Interviewer: The target is a pilus assembly protein from Verrucomicrobiae.

Target sequence: MKHAVLLDTGPLVALLDRRDQWHAWAKDAAKQVRLPWLTTEAILTEACFLLASHSDALKQIEAYASRGAFQLLPLTADALRTALSIMRKYADVPMSFADASLVLNSELQPQASIFTLDSDFSIYRRQDGTPLQLLAPFAA

Starting binder: SRREHVLLQYRKFQQFVRAGDGEELREIFREFKALARESPSPALQALAERAEEVDETNIAAMARMVRKIIRIFFREQ

The two are predicted to dock like this:
């Protein structure tokens, strides 16, 4: 059964960069993931920066978008306030705005796992104190 | 100043990400690890320990860690 996911930067970069040590893992994991991938503008901004030296990266992202692969979740005023509150809670990690954008949306999309390579997501908690659901190589 | 040096090194790091220059990226990444390790800040020392887990062939992981180190460094200025 395919999983709904909130897509983090790491797996997206890994999918688009054959040299990434997680390329094979990300490709295999993506076969088990439901489309569309839920994500945010903040994640895509970070991914585009990290892929700046990859000449085909923007074409590949465009190809995924043309297939309906991405659903961008909105940054409402309420979402912004929630993200900043979460970032203050995790100031010592520290939590980035991009990470906070996924964590806040995990509350609105409780069935979605966070698709990530960043073990910091093991630190973050839902508002009720429970661990986030993760699709990650370090999560069994 | 120390702040100016750190900002200069971060700008170089960003340029090397764009150029895809792995050896220069790793050199600057190691400088940021040393900056964190040599700091009296417990938060920076904790980041330095976590930075040792970062695979230095992974540009994304290095960039995320550098951003974390810089953010804590400037928070504590």

Designer: All structures and outcomes here come from computer prediction, and real binding may differ.

Interviewer: The binder's Lys68, in helix 4, packs on the target's Pro94 and forms salt bridges with Asp118 and Asp120. Which direction does predicted binding move with K68H?

Designer: Sharply downward, and the model cannot place the binder reliably. Histidine is shorter and mostly uncharged, so it probably cannot serve both aspartates. Lys68 stays.

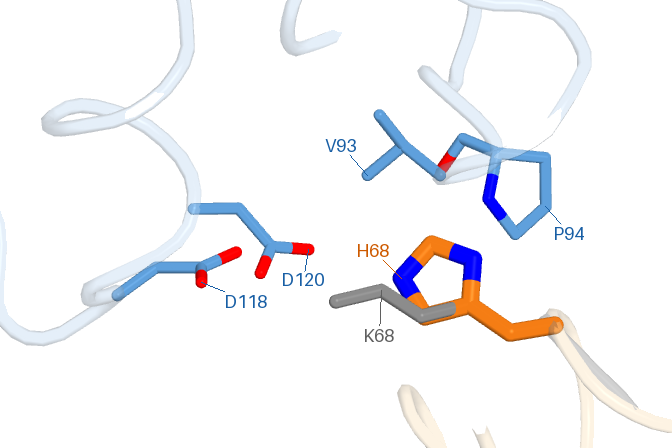
K68H overlaid on the earlier pose beside the target's Pro94, Asp118 and Asp120, with the old side chain gray, the new one orange and target residues blue. These views use one predicted model apiece and draw its polar contacts as dashes; the discussion ignores those that don't recur across predictions.

Interviewer: In binder helix 3, Arg50 packs on the target's Val93, hydrogen-bonds to its backbone and pairs with Asp120. Glu53 has no steady contact. True or false: R50E/E53R weakens predicted binding.

Designer: True, greatly, and the pose becomes uncertain. Glu50 may repel Asp120, but this pair alone cannot show which substitution is responsible. Neither is kept.

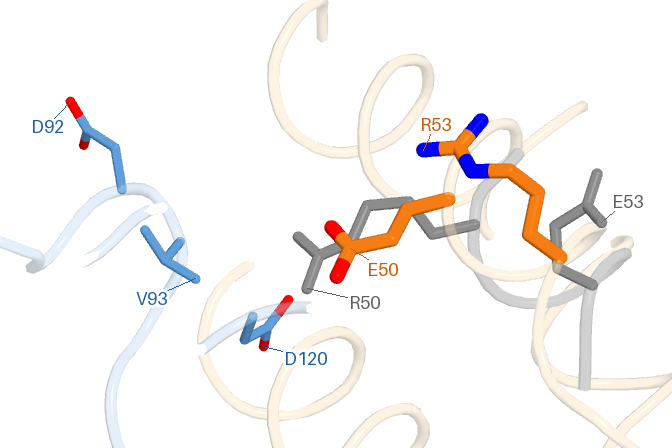
R50E/E53R with the target's Asp92, Val93 and Asp120.

Interviewer: Take R50E alone, at that same arginine. Is predicted binding gained or reduced?

Designer: Reduced, though less than with the pair, and again without a dependable pose. Losing arginine's positive charge and hydrogen bond is the likely cost, so Arg50 remains.

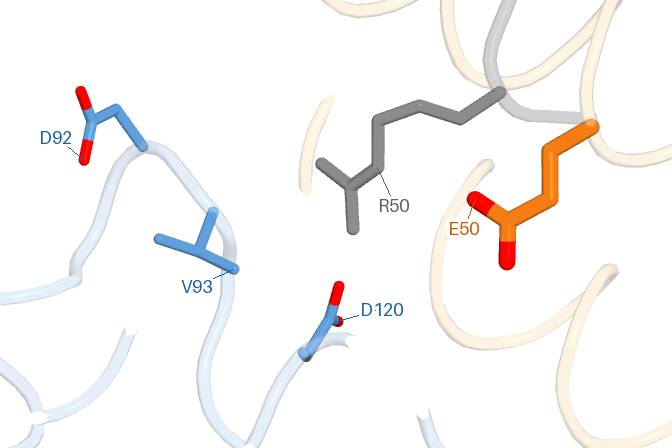
R50E with the target's Asp92, Val93 and Asp120.

Interviewer: Arg18, in binder helix 1, rests on the target's Ala52. Give a verdict on R18L: tighter, looser or the same predicted binding?

Designer: About the same. Leucine packs on the target's Phe49 instead, perhaps trading one modest contact for another. The working design keeps Arg18.

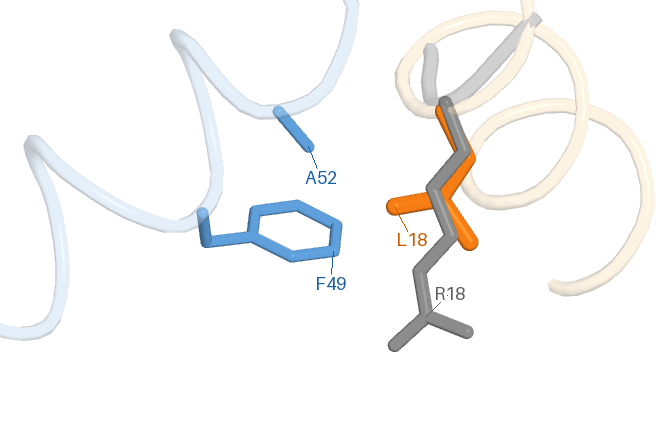
R18L with the target's Phe49 and Ala52.

Interviewer: In the same helix, Val17 packs against the target's Phe49 and Leu50, while Ala19 grazes Ser53. Does V17M/A19H weaken predicted binding?

Designer: Yes, it does, and no clear binding arrangement emerges. Either larger side chain might fit poorly, but their effects cannot be separated. Both are dropped.

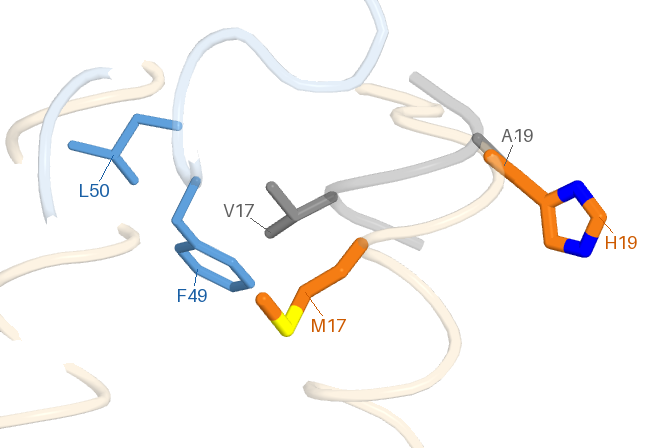
V17M/A19H overlaid on the earlier pose, with the target's Phe49 and Leu50.

Interviewer: Ala63, in binder helix 4, just brushes the target's Leu50. Which way does modelled binding move with A63R?

Designer: Downward, with the binder's placement in doubt. A long, charged side chain may be hard to accommodate beside that hydrophobic leucine. Ala63 stays.

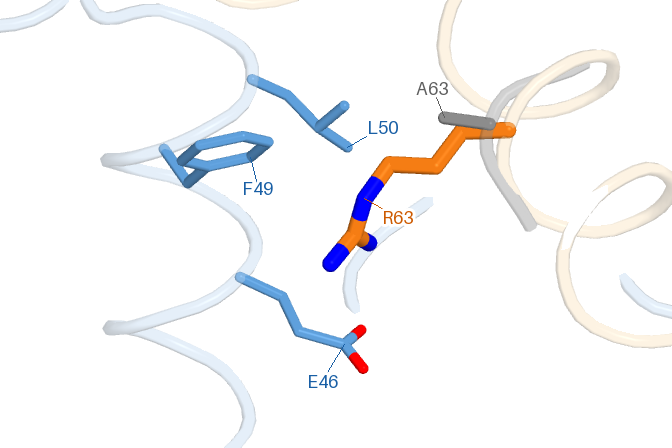
A63R with the target's Glu46, Phe49 and Leu50.

Interviewer: Back to the binder's Arg50, which engages the target's Val93 and Asp120. True or false: R50F makes it a weaker binder in the model.

Designer: True, much weaker, with no trustworthy pose. Phenylalanine offers packing but, like glutamate, cannot donate the hydrogen bond or pair with Asp120. Those polar contacts seem to be why arginine suits this position, and it stays.

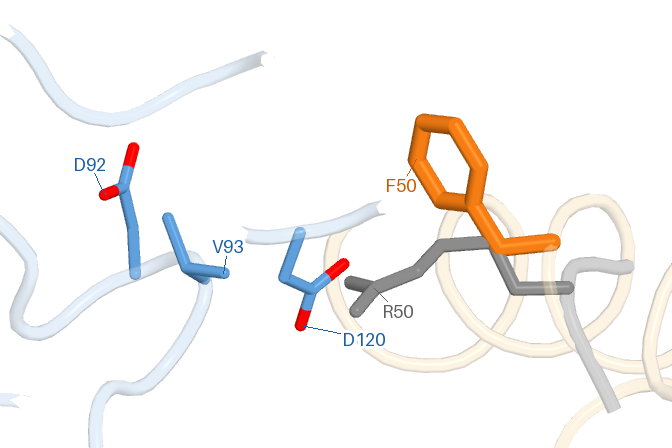
R50F with the target's Asp92, Val93 and Asp120.

Interviewer: The binder's loop residue Asn58 skims the target's Asp20, Gln21 and Trp22. Its Arg71, in helix 4, hydrogen-bonds to the backbone of the target's Met95. Is predicted binding gained or reduced with N58D/R71V?

Designer: Reduced, and the pose is unresolved. Aspartate brings negative charge near Asp20, and valine's side chain cannot hydrogen-bond. Either could matter, and neither goes forward.

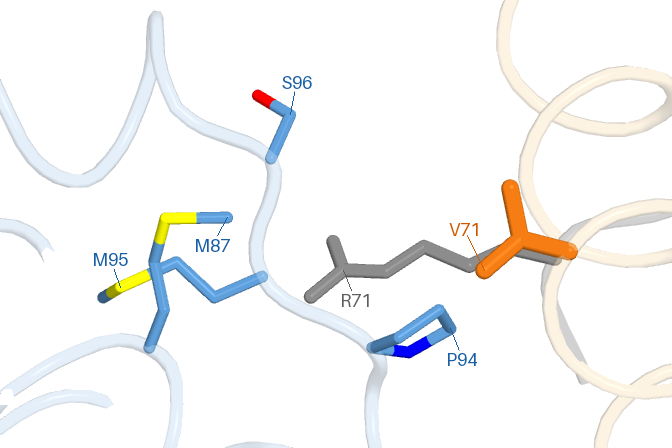
R71V from this variant, overlaid on the earlier pose, with the target's Pro94, Met95 and Ser96.

Interviewer: Asp55, in that binder loop, packs on the target's Gln21 and hydrogen-bonds to it. Is D55S predicted to bind tighter, looser or the same?

Designer: Tighter, so it enters the working design. Serine keeps the hydrogen bond without that packing. Elsewhere, the binder's Arg50 gains contact with the target's Ile123, while its Gln14 eases off Phe49. Shedding a negative charge near the target's acidic Asp20 may be the benefit.

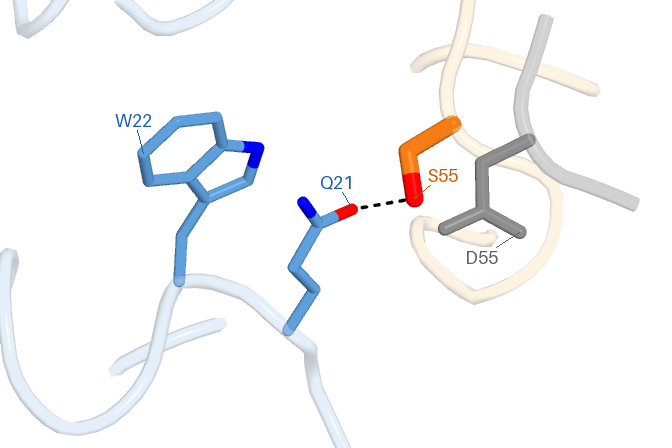
D55S with the target's Gln21 and Trp22.

Interviewer: Gln14, in binder helix 1, now only grazes the target's Phe49. Does Q14K weaken predicted binding?

Designer: No, binding looks unaffected. Lysine packs on Phe49, but the binder's Arg50 loses its contact with Ile123, so the changes may cancel. Gln14 is retained.

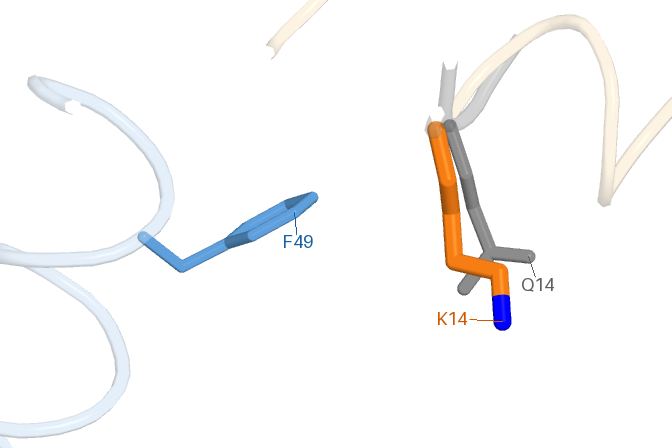
Q14K with the target's Phe49.

Interviewer: Ala43, in binder helix 3, hardly reaches the target's Asp92. Where does predicted binding go with A43L?

Designer: Upward, and Leu43 is carried forward. It packs on Asp92, probably covering surface that alanine is too short to reach. The binder's Gln14 also settles back on the target's Phe49, while Arg50 lets go of Ile123.

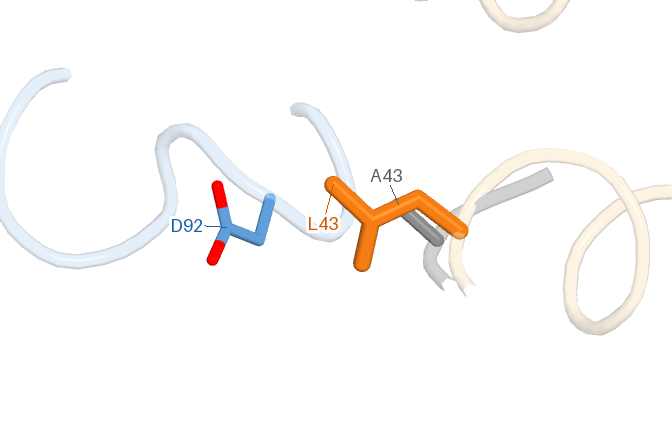
A43L with the target's Asp92.

Interviewer: The binder's Ser55 hydrogen-bonds to the target's Gln21. True or false: S55M weakens modelled binding.

Designer: False; it barely shifts. Methionine packs on Gln21 in place of the hydrogen bond. Both residues are neutral, which fits the idea that removing aspartate's charge matters more than the type of contact. Ser55 stays.

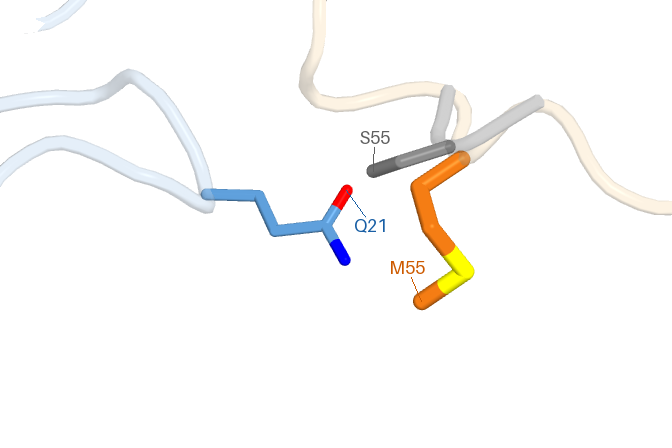
S55M with the target's Gln21.

Interviewer: The binder's Asn58 now lightly touches the target's Asp20, Trp22 and Leu117. Is predicted binding gained or reduced with N58S?

Designer: Gained, and the working design takes it. Serine only brushes Asp20, so the contacts offer little explanation. A smaller side chain may let the loop sit more comfortably.

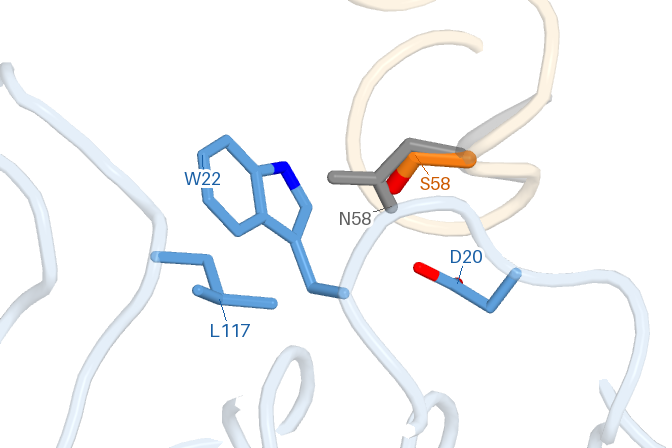
N58S with the target's Asp20, Trp22 and Leu117.

Interviewer: Leu47, in binder helix 3, sits in light contact with the target's Val93 and Pro94. What is the predicted verdict on L47Q: tighter, looser or the same?

Designer: Far looser. Glutamine hydrogen-bonds to the Val93 backbone, but the binder's Arg50 loses its own bond there, and its Arg64 loses one to the target's Thr9. Glutamine may compete with Arg50 while making a nonpolar spot polar. A new hydrogen bond can cost existing ones, and Leu47 stays.

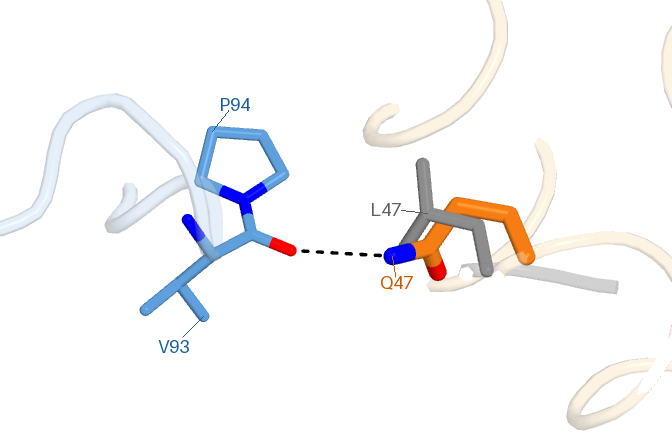
L47Q with the target's Val93 and Pro94.

Interviewer: The binder's Leu43 packs on the target's Asp92. Its Arg75, in helix 4, forms a salt bridge with that aspartate and hydrogen-bonds to the Ala91 backbone. Does L43A/R75T weaken predicted binding?

Designer: Yes, it does. Alanine scarcely reaches Asp92, and threonine makes no lasting contact. Both losses plausibly contribute, though their shares are unknown. The pair is set aside.

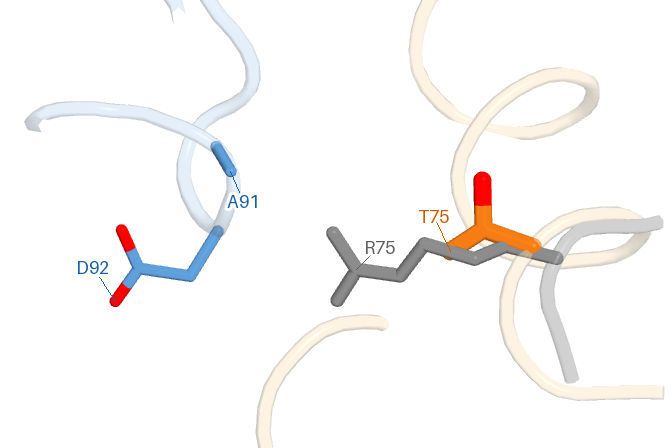
R75T from this variant, with the target's Ala91 and Asp92.

Interviewer: Now R75M alone, replacing that same partner of the target's Ala91 and Asp92. In which direction does predicted binding move?

Designer: Downward. Methionine only skims Ala91, and new packing of the binder's Ile72 on Asp92 does not compensate. A long side chain seems insufficient without arginine's charge and hydrogen bonding, so Arg75 remains.

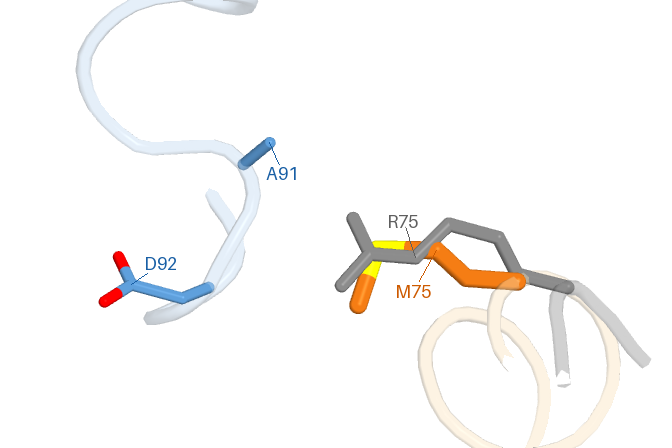
R75M with the target's Ala91 and Asp92.

Interviewer: The binder's Val17 lies against the target's Phe49 and Leu50. True or false: V17I is expected to weaken binding.

Designer: False, it strengthens it, and Ile17 is adopted. The partners are unchanged. Isoleucine adds a carbon while keeping valine's branched shape, which may fill this hydrophobic patch more snugly. The earlier methionine came with a second substitution, so it is no clean comparison.

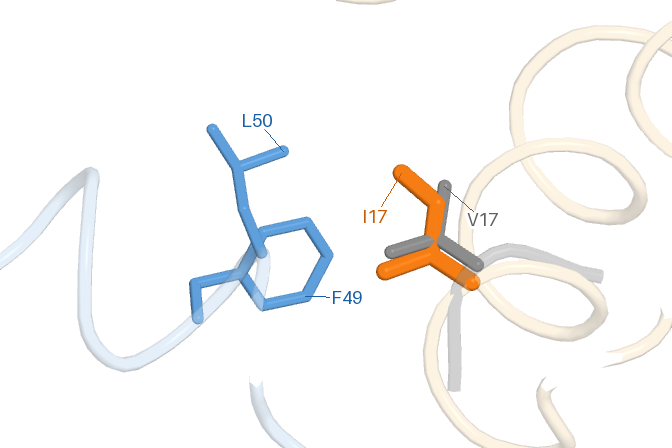
V17I with the target's Phe49 and Leu50.

Interviewer: Arg26 in binder helix 2 and Met65 in helix 4 make no steady contact with the target. Is predicted binding gained or reduced with R26Q/M65A?

Designer: Gained, and both are kept. Neither new residue holds onto the target, so contacts do not explain it. The effect might come through the binder's own fold, and neither substitution can be credited alone.

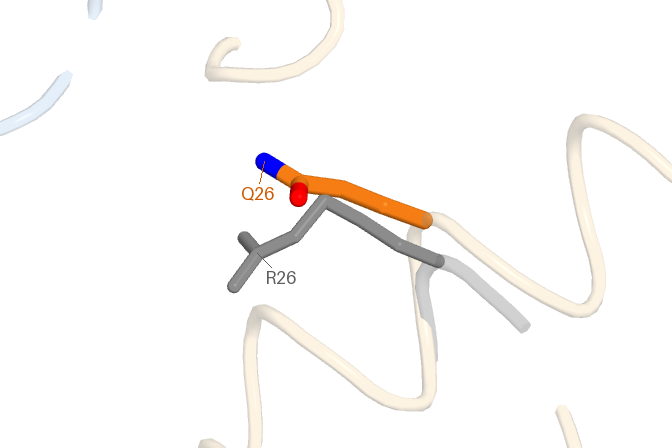
R26Q from this variant, with no target residue close enough to draw.

Interviewer: Which design comes out best overall?

Designer: The one combining V17I/R26Q/A43L/D55S/N58S/M65A. It is predicted to bind far better than the start, with a confidently modelled interface.

Final binder: SRREHVLLQYRKFQQFIRAGDGEELQEIFREFKALARESPSPLLQALAERAEEVSETSIAAMARAVRKIIRIFFREQ

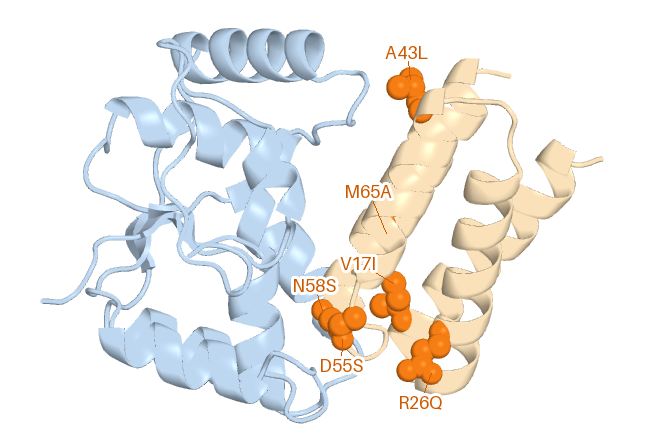
The whole final complex, with the target pale blue, the binder pale orange and side chains that differ from the start as orange spheres.

Interviewer: What does this target want from a binder?

Designer: The predictions favor positive side chains facing its acidic residues. The binder's Lys68 pairs with the target's Asp118 and Asp120, Arg50 with Asp120, and Arg75 with Asp92. Binder Arg64 engages Asp8, Glu46, Asp99 and Asp118, though no variant tests it. Arginine also reaches the target's backbone: Arg50 at Val93, Arg71 at Met95 and Arg75 at Ala91.

Around those charges, the model favors hydrophobic packing. That means the binder's Ile17 on the target's Phe49 and Leu50, Leu43 against Asp92, and Leu47 and Ile72 on Pro94. In the binder loop it favors neutral residues, with Ser55 and Ser58 hydrogen-bonding to the target's Gln21 and Asp20, respectively, in the final model.

The predictions argue against giving up the positive charge at binder positions 50, 68 or 75, placing an acid at 55, making 47 polar, or putting a bulky, charged residue at 63.